User: The target is thiamine biosynthesis protein ThiS from Bacteria, with this sequence: MVKIIVNGESRELEDEINIVSLMETLGYEKDVGAVAVNMTFVPSAKYEEKMIKEGDEVEILAPVCGG
The starting binder is an antibody Fv, VH (H:) and VL (L:), each numbered straight along the chain shown: VH: EVQLVESGGGLVQPGGSLRLSCAASGFTLSDYQMHWVRQAPGKGLEWVAYIRANVDRTDYADSVKGRFTISADTSKNTAYLQMNSLRAEDTAVYYCARTEVTLSPDKPTLNWYWGQGTLVTVSS VL: DIQMTQSPSSLSASVGDRVTITCRASQDIDGGLAWYQQKPGKAPKLLIYSADTLQSGVPSRFSGSGSGTDFTLTISSLQPEDFATYYCQQLESFPLTFGQGTKVEIK

Here is the predicted structure of the unmutated complex.
């Protein structure tokens, strides 16, 4: 159980995941937009390697996947 | 306009207590990370504590953990720092600050908004 | 806790000099570093965030570099208004620790 904040709202995850997996879980397109973790901006090339851990505060601006 | 006004500083004896206030205007305090940062006379900056009230998150520097408590009263749009068991090394100007992360595809920005500071002097 | 060590603690330089200040983290913070300028009696002013991104309104003579544990603030041509103390701060994980500061004095 990992508890984080995404866009000012509490979220719970089963385990630590990278930014790619987080965005997929939340329904965002991962190739467009911007992400910050704990006030540090993460370039999209590093989304796969950046792991989200307990207590992280994540800000995401991205299009919602859909149709 | 974003404004932060600290108050409650003063002279206190070692072992005493003091409560600092940070009155916020121009924004809803509970939506943001609110921080206390202190600076002892002639010394560097030290991060002290933060609160994100909407999600019940707090954290503290090791130097104050167990002695200081950060809190917020959303009805008054005010953050507080309750300081107990004060020591001489707690003497400092205490700043209240708000952070803001603004995302955009072009230029994401980080901003810190600071109050004027309030002086706490811990002395016999 | 992540400790931040700045060097030098102070320096003297002439107007026009290139000034370099370093900051070392005790563990990997990726790009989670900010640089601040502080003048006496004032709150700190953010110069650089995310290690290398210049804050709006900050002169282009300021630049930041580094990733992981070793970071540098550079002033390419020191100006009289750059007399100040400079701090780094890591923002990767709480507690959000500052470096000890570097005082820049003009000869």
């Amino acid at each position: 159980m990992v508890k984080i904040i995404v866009n000012g709202e509490s979220r719970e995850l089963e385990d630590e995941i990278n930014i790619v997996s987080l965005m997929e879980t939340l329904g965002y397109e991962k190739d467009v937009g911007a992400v910050a973790v704990n006030m540090t901006f993460v370039p999209s090339a590093k989304y796969e390697e950046k792991m989200i851990k307990e207590g992280d505060e994540v800000e995401i601006l991205a299009p919602v996947c859909g149709g | 306009e974003v404004q932060l006004v600290e108050s409650g500083g003063g002279l206190v004896q070692p072992g005493g207590s003091l409560r600092l206030s940070c009155a916020a205007s121009g924004f809803t305090l509970s939506d943001y990370q609110m921080h206390w940062v202190r600076q002892a006379p002639g010394k560097g900056l030290e991060w002290v504590a933060y609160i994100r009230a909407n999600v019940d998150r707090t954290d503290y520097a090791d130097s104050v953990k167990g002695r200081f408590t950060i809190s917020a009263d959303t009805s008054k749009n005010t953050a507080y720092l309750q300081m107990n068991s004060l020591r001489a090394e707690d003497t400092a100007v205490y700043y209240c600050a708000r952070t803001e992360v603004t995302l955009s595809p072009d230029k994401p920005t980080l901003n810190w908004y600071w109050g004027q500071g309030t002086l706490v002097t811990v002395s016999s | 806790d992540i400790q931040m060590t700045q060097s030098p603690s102070s320096l003297s330089a002439s107007v026009g000099d290139r000034v370099t200040i370093t900051c070392r983290a005790s563990q990997d913070i990726d790009g989670g570093l900010a640089w601040y300028q502080q003048k006496p009696g004032k709150a700190p002013k953010l110069l650089i965030y995310s290690a290398d991104t210049l804050q709006s309104g900050v002169p282009s003579r300021f630049s930041g570099s580094g990733s992981g544990t070793d970071f540098t603030l550079t002033i390419s041509s020191l100006q009289p208004e750059d007399f100040a103390t400079y701090y780094c701060q890591q923002l990767e994980s709480f507690p959000l620790t500052f470096g000890q500061g570097t005082k820049v004095e003009i000869k």
Nothing here is measured in a lab: the structures are modelled, and each effect is called from a structure prediction model's score for the interface. Characterise the effect of H:R57W + H:K107G on binding to the target. The first residue is in CDR-H2, the second in CDR-H3.

Reply: Binding is predicted to improve, and both substitutions enter the working design. R57 packs on the target's I5 and G55, and its side chain hydrogen-bonds to the backbone of G55. W57 gives up that bond but packs on K3, I4, I5 and G55. A broad aromatic side chain probably suits this largely greasy strip better. Position 107 has no steady target contact before or after, so the model shows no role for K107G.

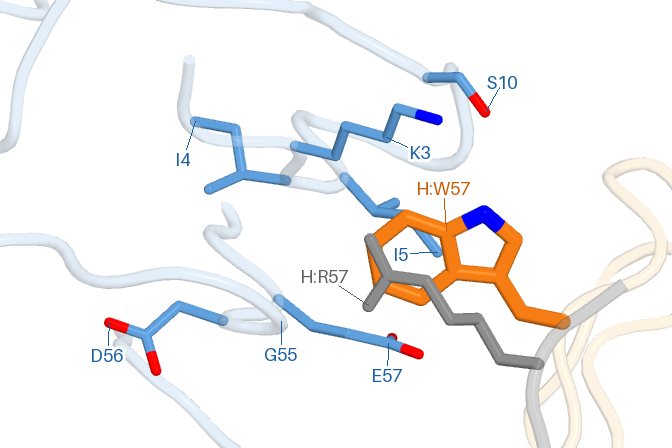
Close-up of H:R57W, old side chain gray and new one orange, with target residues including K3, I4, I5 and G55 in blue. Each close-up shows one of several predicted models, with close polar atoms joined by dashes; the text counts only contacts that most of the models share.

User: Does H:V55I + H:P108K + L:G31L + L:S93T undermine what the working design already does well? These sit in CDR-H2, CDR-H3, CDR-L1 and CDR-L3.

Reply: Yes, the prediction is that it undermines it, so none is kept. I55 packs on the target's I5 just as V55 does, and L31 stays only near T40, as G31 was. T93 gains a hydrogen bond to K53. K108, however, keeps F41 and loses the proline's contact with A34. A charged lysine is probably a poor match for that hydrophobic patch, though the four changes are not separated.

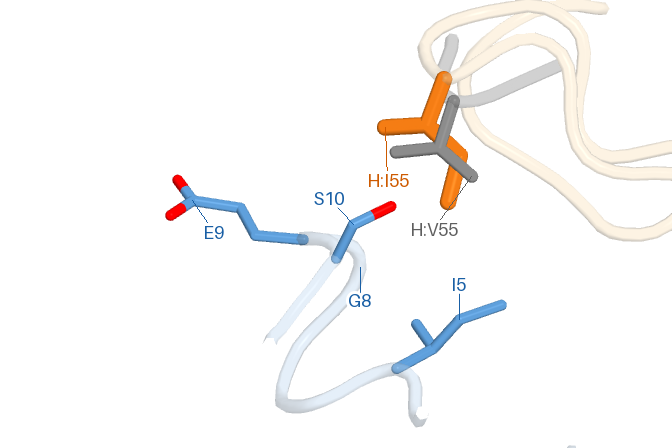
Close-up of H:V55I beside the target's I5, G8, E9 and S10.

User: Classify the effect of L:Y49I + L:S93D on interface affinity: enhancing, neutral or detrimental? Y49 is a framework residue; S93 is in CDR-L3.

Reply: Detrimental, by prediction, and the working design stays as it was. I49 still packs on the target's F41, but without an aromatic ring, which may make it a weaker partner for that phenylalanine. D93 comes no closer to K53 than S93 does. Elsewhere, H:R52 loses its salt bridge with E59, and the backbone of L:E92 loses its hydrogen bond to N38.

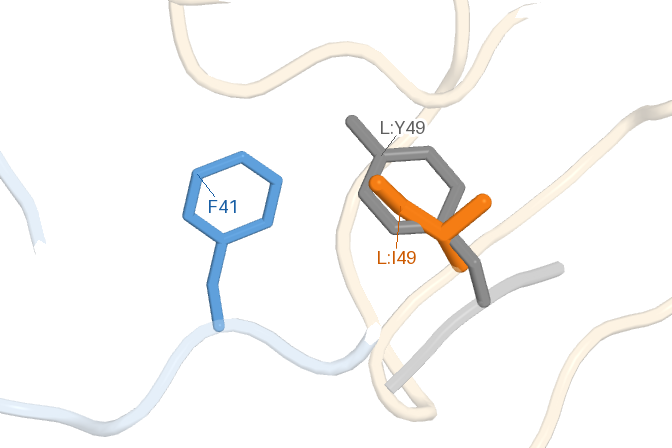
Close-up of L:Y49I against the target's F41.

User: Does H:Q33R + L:L96Y reduce the binder's affinity for the target? One residue is in CDR-H1, the other in CDR-L3.

Reply: No, the predicted affinity increases, and both substitutions are carried forward. Q33 packs on the target's M39 and E57 and hydrogen-bonds to E57. R33 still packs on M39 and forms salt bridges with both E57 and E59. L96 has no steady contact, whereas Y96 packs on M39. The likely gain at position 33 is a positive charge facing two acids, but the pair was only tested together.

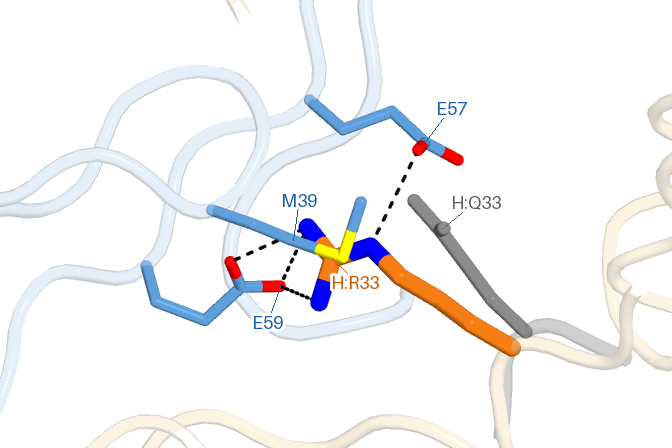
Close-up of H:Q33R with the target's M39, E57 and E59.

User: Characterise the effect of H:P105S + L:G32I on binding. P105 is in CDR-H3 and G32 in CDR-L1.

Reply: Binding is predicted to suffer badly, and the mutant is dropped. Neither P105 nor S105 has a steady target contact. I32 now packs on the target's T40, which G32 only approaches. Meanwhile the side chain of L:S50 loses its hydrogen bond to the backbone of F41, and H:P108 loses A34. The bulkier isoleucine may disturb its surroundings, but these contacts don't fully account for so large a drop.

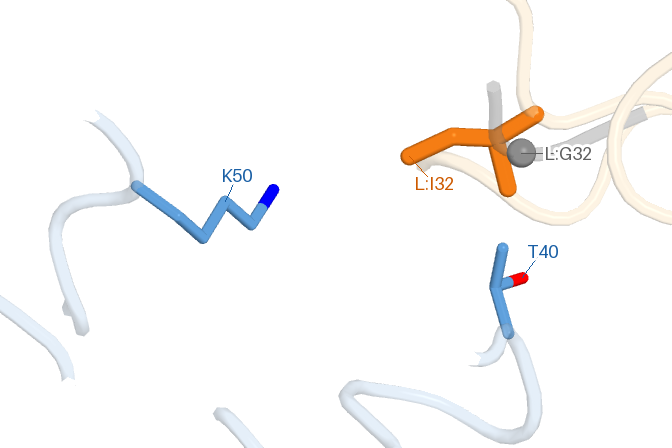
Close-up of L:G32I near the target's T40 and K50.

User: Does H:T109M + L:L91I undermine what the working design does well? These are in CDR-H3 and CDR-L3.

Reply: Yes, it is predicted to undermine it, and neither is kept. M109 lies near the target's F41 without settling on it, like T109, and I91 packs on M39 as L91 does. The one listed loss is H:P108's contact with A34. That is little to go on, so the contacts leave this result mostly unexplained.

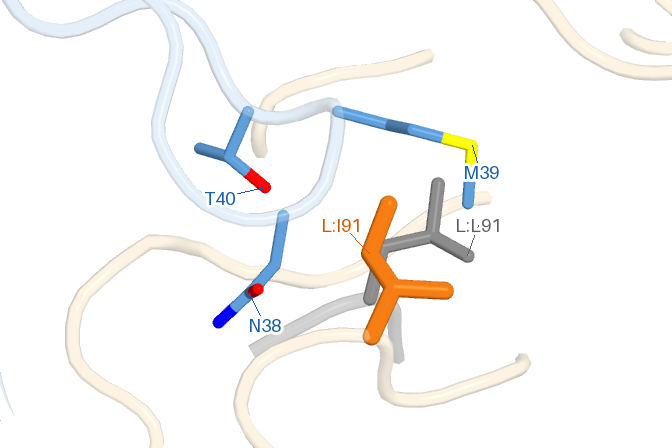
Close-up of L:L91I with the target's N38, M39 and T40.

User: Classify H:R52Y + H:W57L, both in CDR-H2: enhancing, neutral or detrimental?

Reply: Detrimental, as predicted, so R52 and W57 remain. R52 holds salt bridges with the target's E57 and E59; Y52 packs on G8 instead. W57 packs on I5 and G55, while L57 leaves both and packs on E57. The probable cost is a lost charge pairing plus a lost aromatic surface, with no way to apportion it.

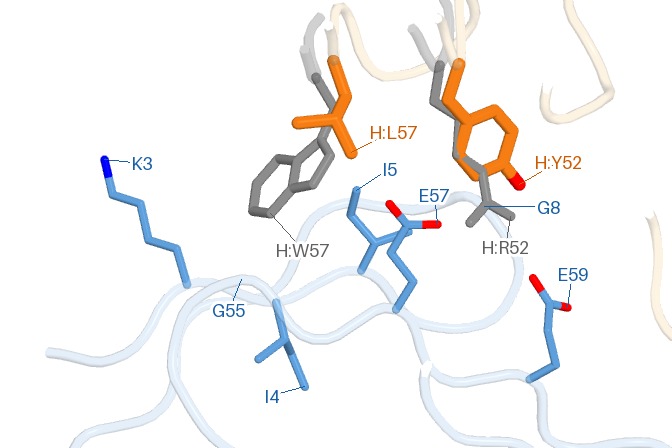
Close-up of H:R52Y and H:W57L with target residues including I5, G8, E57 and E59.

User: Does H:R33G + L:G32A reduce affinity? These are in CDR-H1 and CDR-L1.

Reply: Yes, predicted affinity decreases, and the working design is unchanged. G33 has no side chain to replace R33's packing on the target's M39 or its salt bridges with E57 and E59, which probably matters here. A32 does gain packing on T40, but that does not rescue the mutant.

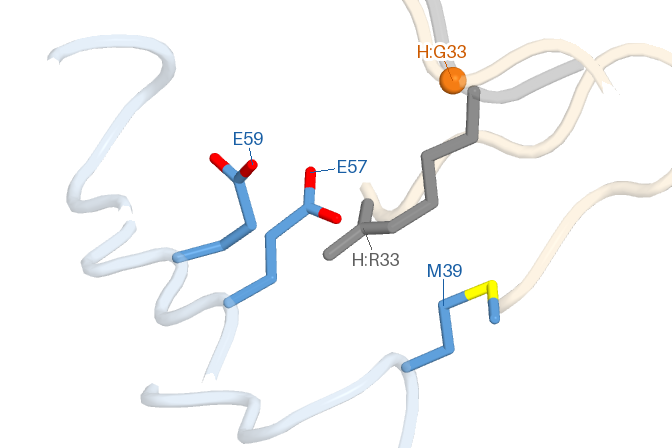
Close-up of H:R33G with the target's M39, E57 and E59.

User: Characterise the effect of H:R52Y + H:P108V, in CDR-H2 and CDR-H3.

Reply: Binding is predicted to suffer, and both are set aside. Y52 packs on the target's I5 but has no salt bridge with E57 or E59. V108 keeps F41 and loses A34. H:L103 picks up V35 and F41, yet H:R33 gives up M39 and H:V101 gives up A36. An uncharged tyrosine probably cannot stand in for arginine beside two acids.

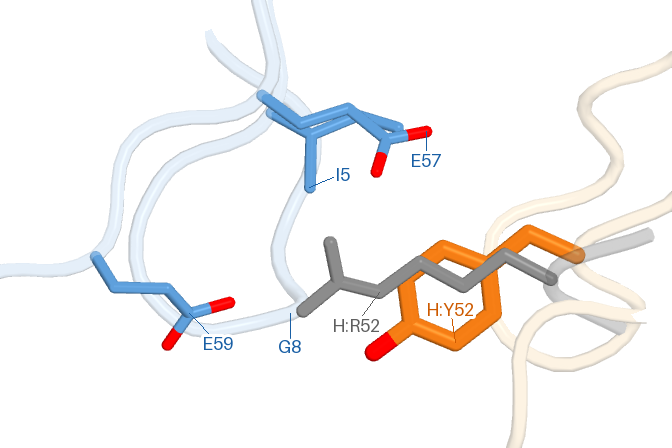
Close-up of H:R52Y with the target's I5, G8, E57 and E59.

User: Does H:R52T + H:P105W undermine the working design? Again, one is in CDR-H2 and one in CDR-H3.

Reply: Yes, and by a wide margin in the prediction; neither is kept. T52 only comes near the target's I5 and E57, so R52's two salt bridges are gone. W105 gains packing on V32, G33, L61 and P63, while H:V101 loses A36 and E59. Losing the positive charge is a likely part of the harm, and the new tryptophan contacts do not make up for it.

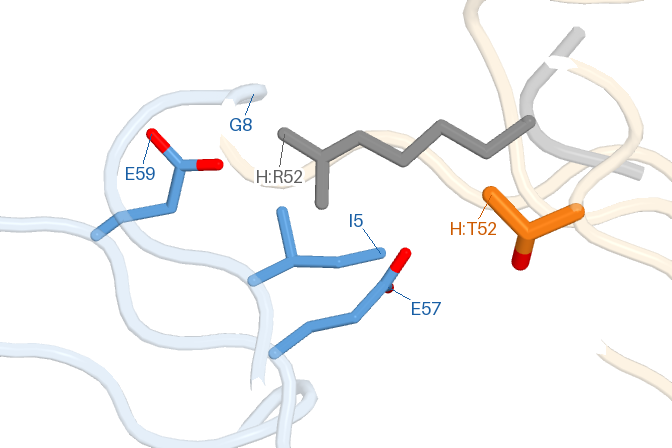
Close-up of H:R52T with the target's I5, G8, E57 and E59.

User: Classify H:V101L + H:L103W + L:G32L + L:S50E. The first two are in CDR-H3, the others in CDR-L1 and CDR-L2.

Reply: Strongly detrimental, by prediction, and the working design stands. L101 keeps the target's E59 but loses A36, M39 and F41. W103 keeps G33, A34 and L61 but loses A62 and P63. L32 packs on F41, while E50 loses S50's hydrogen bond to the F41 backbone. L:Y49 also leaves F41, and L:D30 loses its salt bridge with K50. Tryptophan may be too large for leucine's place, but four changes share the blame.

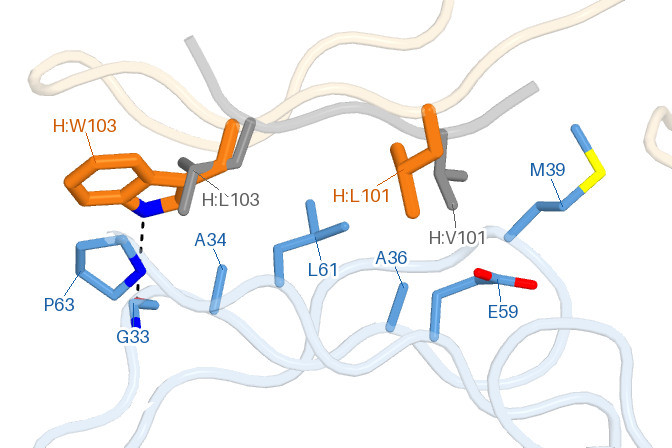
Close-up of H:V101L and H:L103W with target residues including A34, M39, E59 and L61.

User: Does H:T99R + H:L103I + H:P108Y + L:Y96K reduce affinity? Three are in CDR-H3 and the last in CDR-L3.

Reply: Yes, predicted affinity falls sharply, and all four are dropped. In the working design, T99 and Y96 pack on the target's M39, L103 on G33, A34, L61, A62 and P63, and P108 on A34 and F41. For the mutant, the model gives no arrangement reliable enough to read contacts from. The cause therefore can't be traced to any one residue.

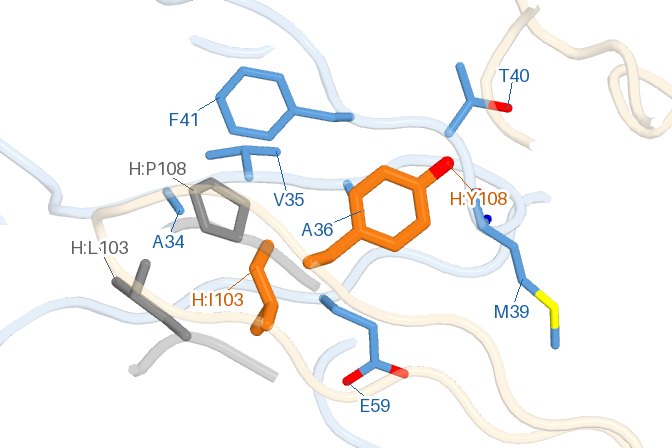
Close-up of H:L103I and H:P108Y with target residues including A34, M39, F41 and E59.

User: Characterise the effect of H:T102L + H:P108L + L:G31N + L:F94R. These are in CDR-H3, CDR-H3, CDR-L1 and CDR-L3.

Reply: Binding is predicted to improve, and all four join the working design. L108 packs on the target's A36, T40 and F41, where P108 had A34 and F41. N31's side chain hydrogen-bonds to the backbone of F41. R94 hydrogen-bonds to the backbone of G55 and forms a salt bridge with E57; F94 only came near them. L102 has no steady contact. Another positive charge by E57 plausibly helps, though the share of each change is unknown.

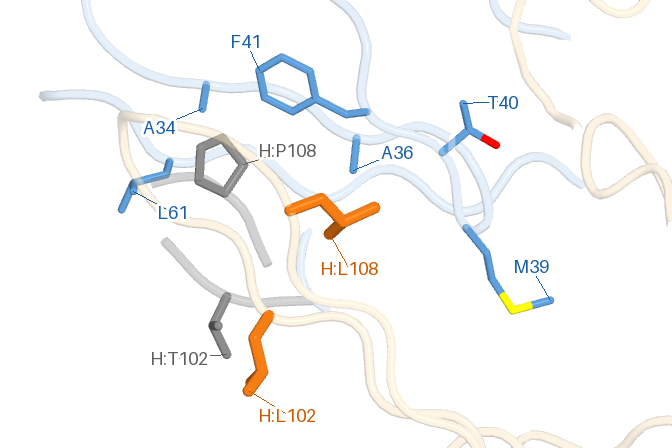
Close-up of H:T102L and H:P108L with target residues including A36, T40, F41 and L61.

User: Does H:R52K + H:S104I + H:L108Q + L:R94H undermine what the working design now does? They are in CDR-H2, CDR-H3, CDR-H3 and CDR-L3.

Reply: Yes, severely, according to the prediction, and none is kept. K52 is still positive but only comes near the target's I5 and E57, without R52's salt bridges. I104 merely approaches L61. Q108 keeps F41 and loses A36 and T40, and H94 has no steady contact in place of R94's bonds to G55 and E57. The weakened pairing with the acids is a likely contributor, not an isolated cause.

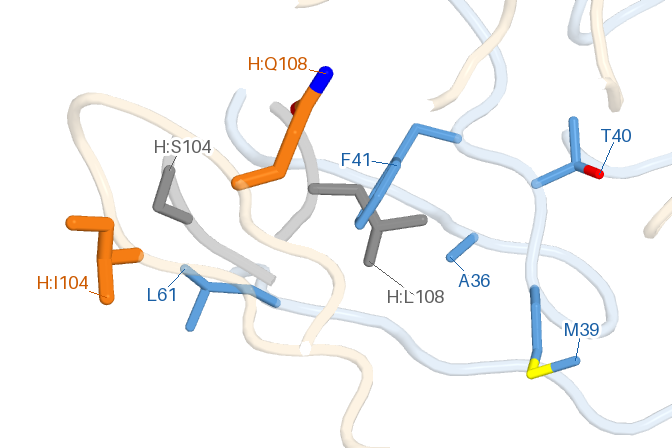
Close-up of H:S104I and H:L108Q with target residues including A36, T40, F41 and L61.

User: Classify H:W57R + L:R94P, in CDR-H2 and CDR-L3: enhancing, neutral or detrimental?

Reply: Detrimental, by prediction, so W57 and R94 stay. R57 forms a salt bridge with the target's E57 and hydrogen-bonds to the G55 backbone, but loses W57's packing on K3, I4 and I5. P94 has no steady contact, so R94's salt bridge with E57 and its bond to G55 vanish. One arginine is in effect traded for another, probably at the expense of the hydrophobic packing.

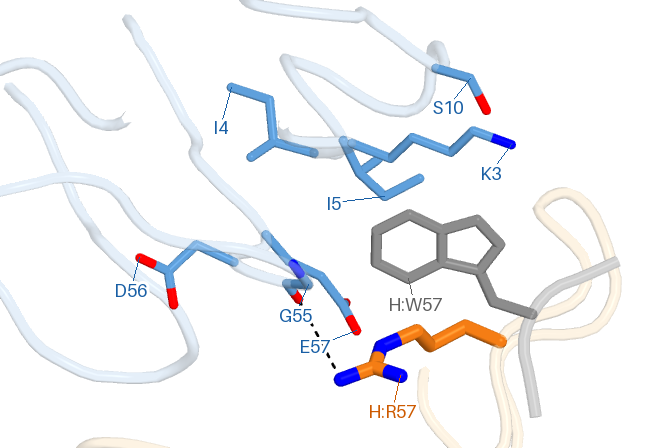
Close-up of H:W57R with target residues including K3, I4, I5, G55 and E57.

User: Does H:R33W + H:Y50N reduce affinity? R33 is in CDR-H1 and Y50 in CDR-H2.

Reply: Yes, predicted affinity decreases, and both originals remain. W33 packs on the target's I5 and E57 and hydrogen-bonds to E57, but R33's salt bridges with E57 and E59 are lost, as is its bond to the N38 backbone. N50 has no steady contact, where Y50 packs on and hydrogen-bonds to E57. Removing the charge probably hurts, but the whole binding pose shifts, so comparing single contacts is risky.

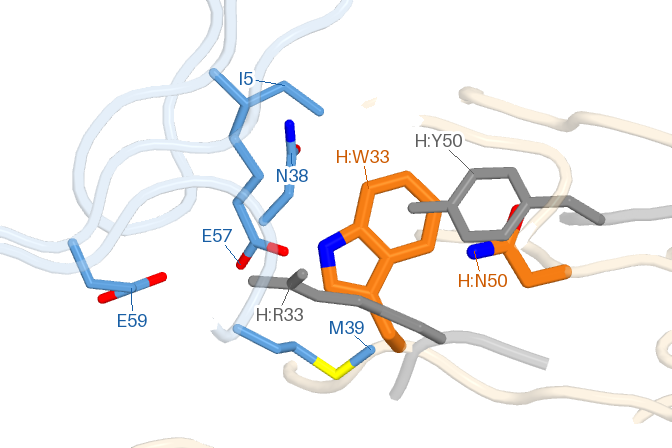
Close-up of H:R33W and H:Y50N with target residues including I5, M39, E57 and E59.

User: Characterise the effect of H:L110V + L:N31K, in CDR-H3 and CDR-L1.

Reply: Binding is predicted to suffer, and neither is kept. V110 still packs on the target's M39, as L110 does. K31 only comes near T40, losing N31's side-chain hydrogen bond to the F41 backbone, and H:V101 loses M39. The missing hydrogen bond may explain part of the drop.

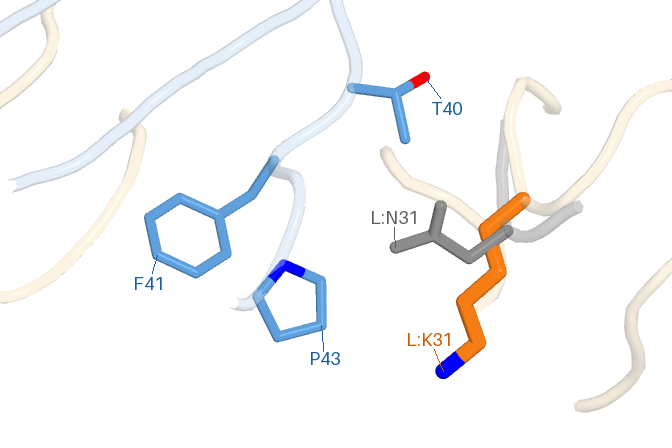
Close-up of L:N31K with the target's T40, F41 and P43.

User: Which design comes out best overall, and what is its sequence?

Reply: The best is the mutant that added H:T102L + H:P108L + L:G31N + L:F94R, on top of H:R57W, H:K107G, H:Q33R and L:L96Y. It is predicted to be far better than the start. Its sequence: VH: EVQLVESGGGLVQPGGSLRLSCAASGFTLSDYRMHWVRQAPGKGLEWVAYIRANVDWTDYADSVKGRFTISADTSKNTAYLQMNSLRAEDTAVYYCARTEVLLSPDGLTLNWYWGQGTLVTVSS VL: DIQMTQSPSSLSASVGDRVTITCRASQDIDNGLAWYQQKPGKAPKLLIYSADTLQSGVPSRFSGSGSGTDFTLTISSLQPEDFATYYCQQLESRPYTFGQGTKVEIK

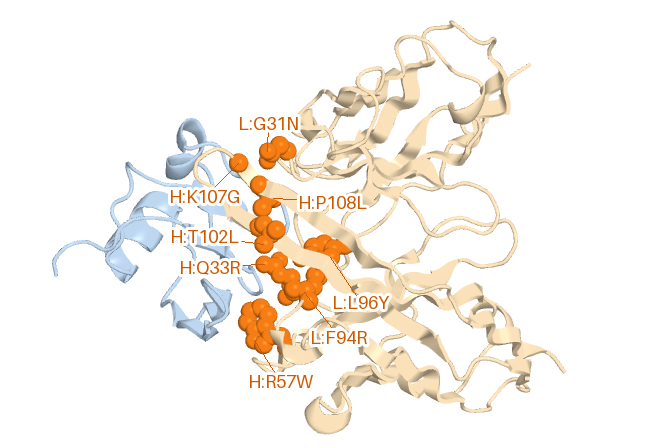
The whole final complex, target pale blue and binder pale orange, with the side chains that differ from the start shown as orange spheres.

User: What, then, does this target want from a binder?

Reply: The predictions favor positive charge facing the target's E57 and E59. Arginine at H:33, H:52 and L:94 supplies it, and Y50 of the heavy chain adds a hydrogen bond to E57. Every mutant that replaces one of these arginines scores worse, including the one with lysine at H:52, though always alongside other changes.

Beside the acids, the strip around I5 favors a broad aromatic at H:57: tryptophan fares better than arginine or leucine in the combinations tried. In CDR-H3, L103 fills the hydrophobic area around A34 and L61, and mutants with tryptophan or isoleucine there do far worse. At H:108, leucine, which packs on A36, T40 and F41, appears in the improved design, while lysine, valine, tyrosine and glutamine all appear in weaker ones. M39 is covered by several side chains, among them H:T99, H:V101, H:L110, L:L91 and L:Y96.

On the light chain, small polar side chains suit the F41 backbone: N31 and S50 both hydrogen-bond to it. D30 and E92 pair with the basic K50, and E92 also with K53, but neither was varied, and D30 sits uncomfortably near the acidic E49.

What to avoid, then, is losing the arginines, putting charged or polar side chains at H:108, and resizing L103. Caution also applies at L:G32, where alanine, isoleucine and leucine all came with worse predictions, and at H:P105, where serine and tryptophan did. Because substitutions were tested in groups, these are leads for single-change tests, not settled rules.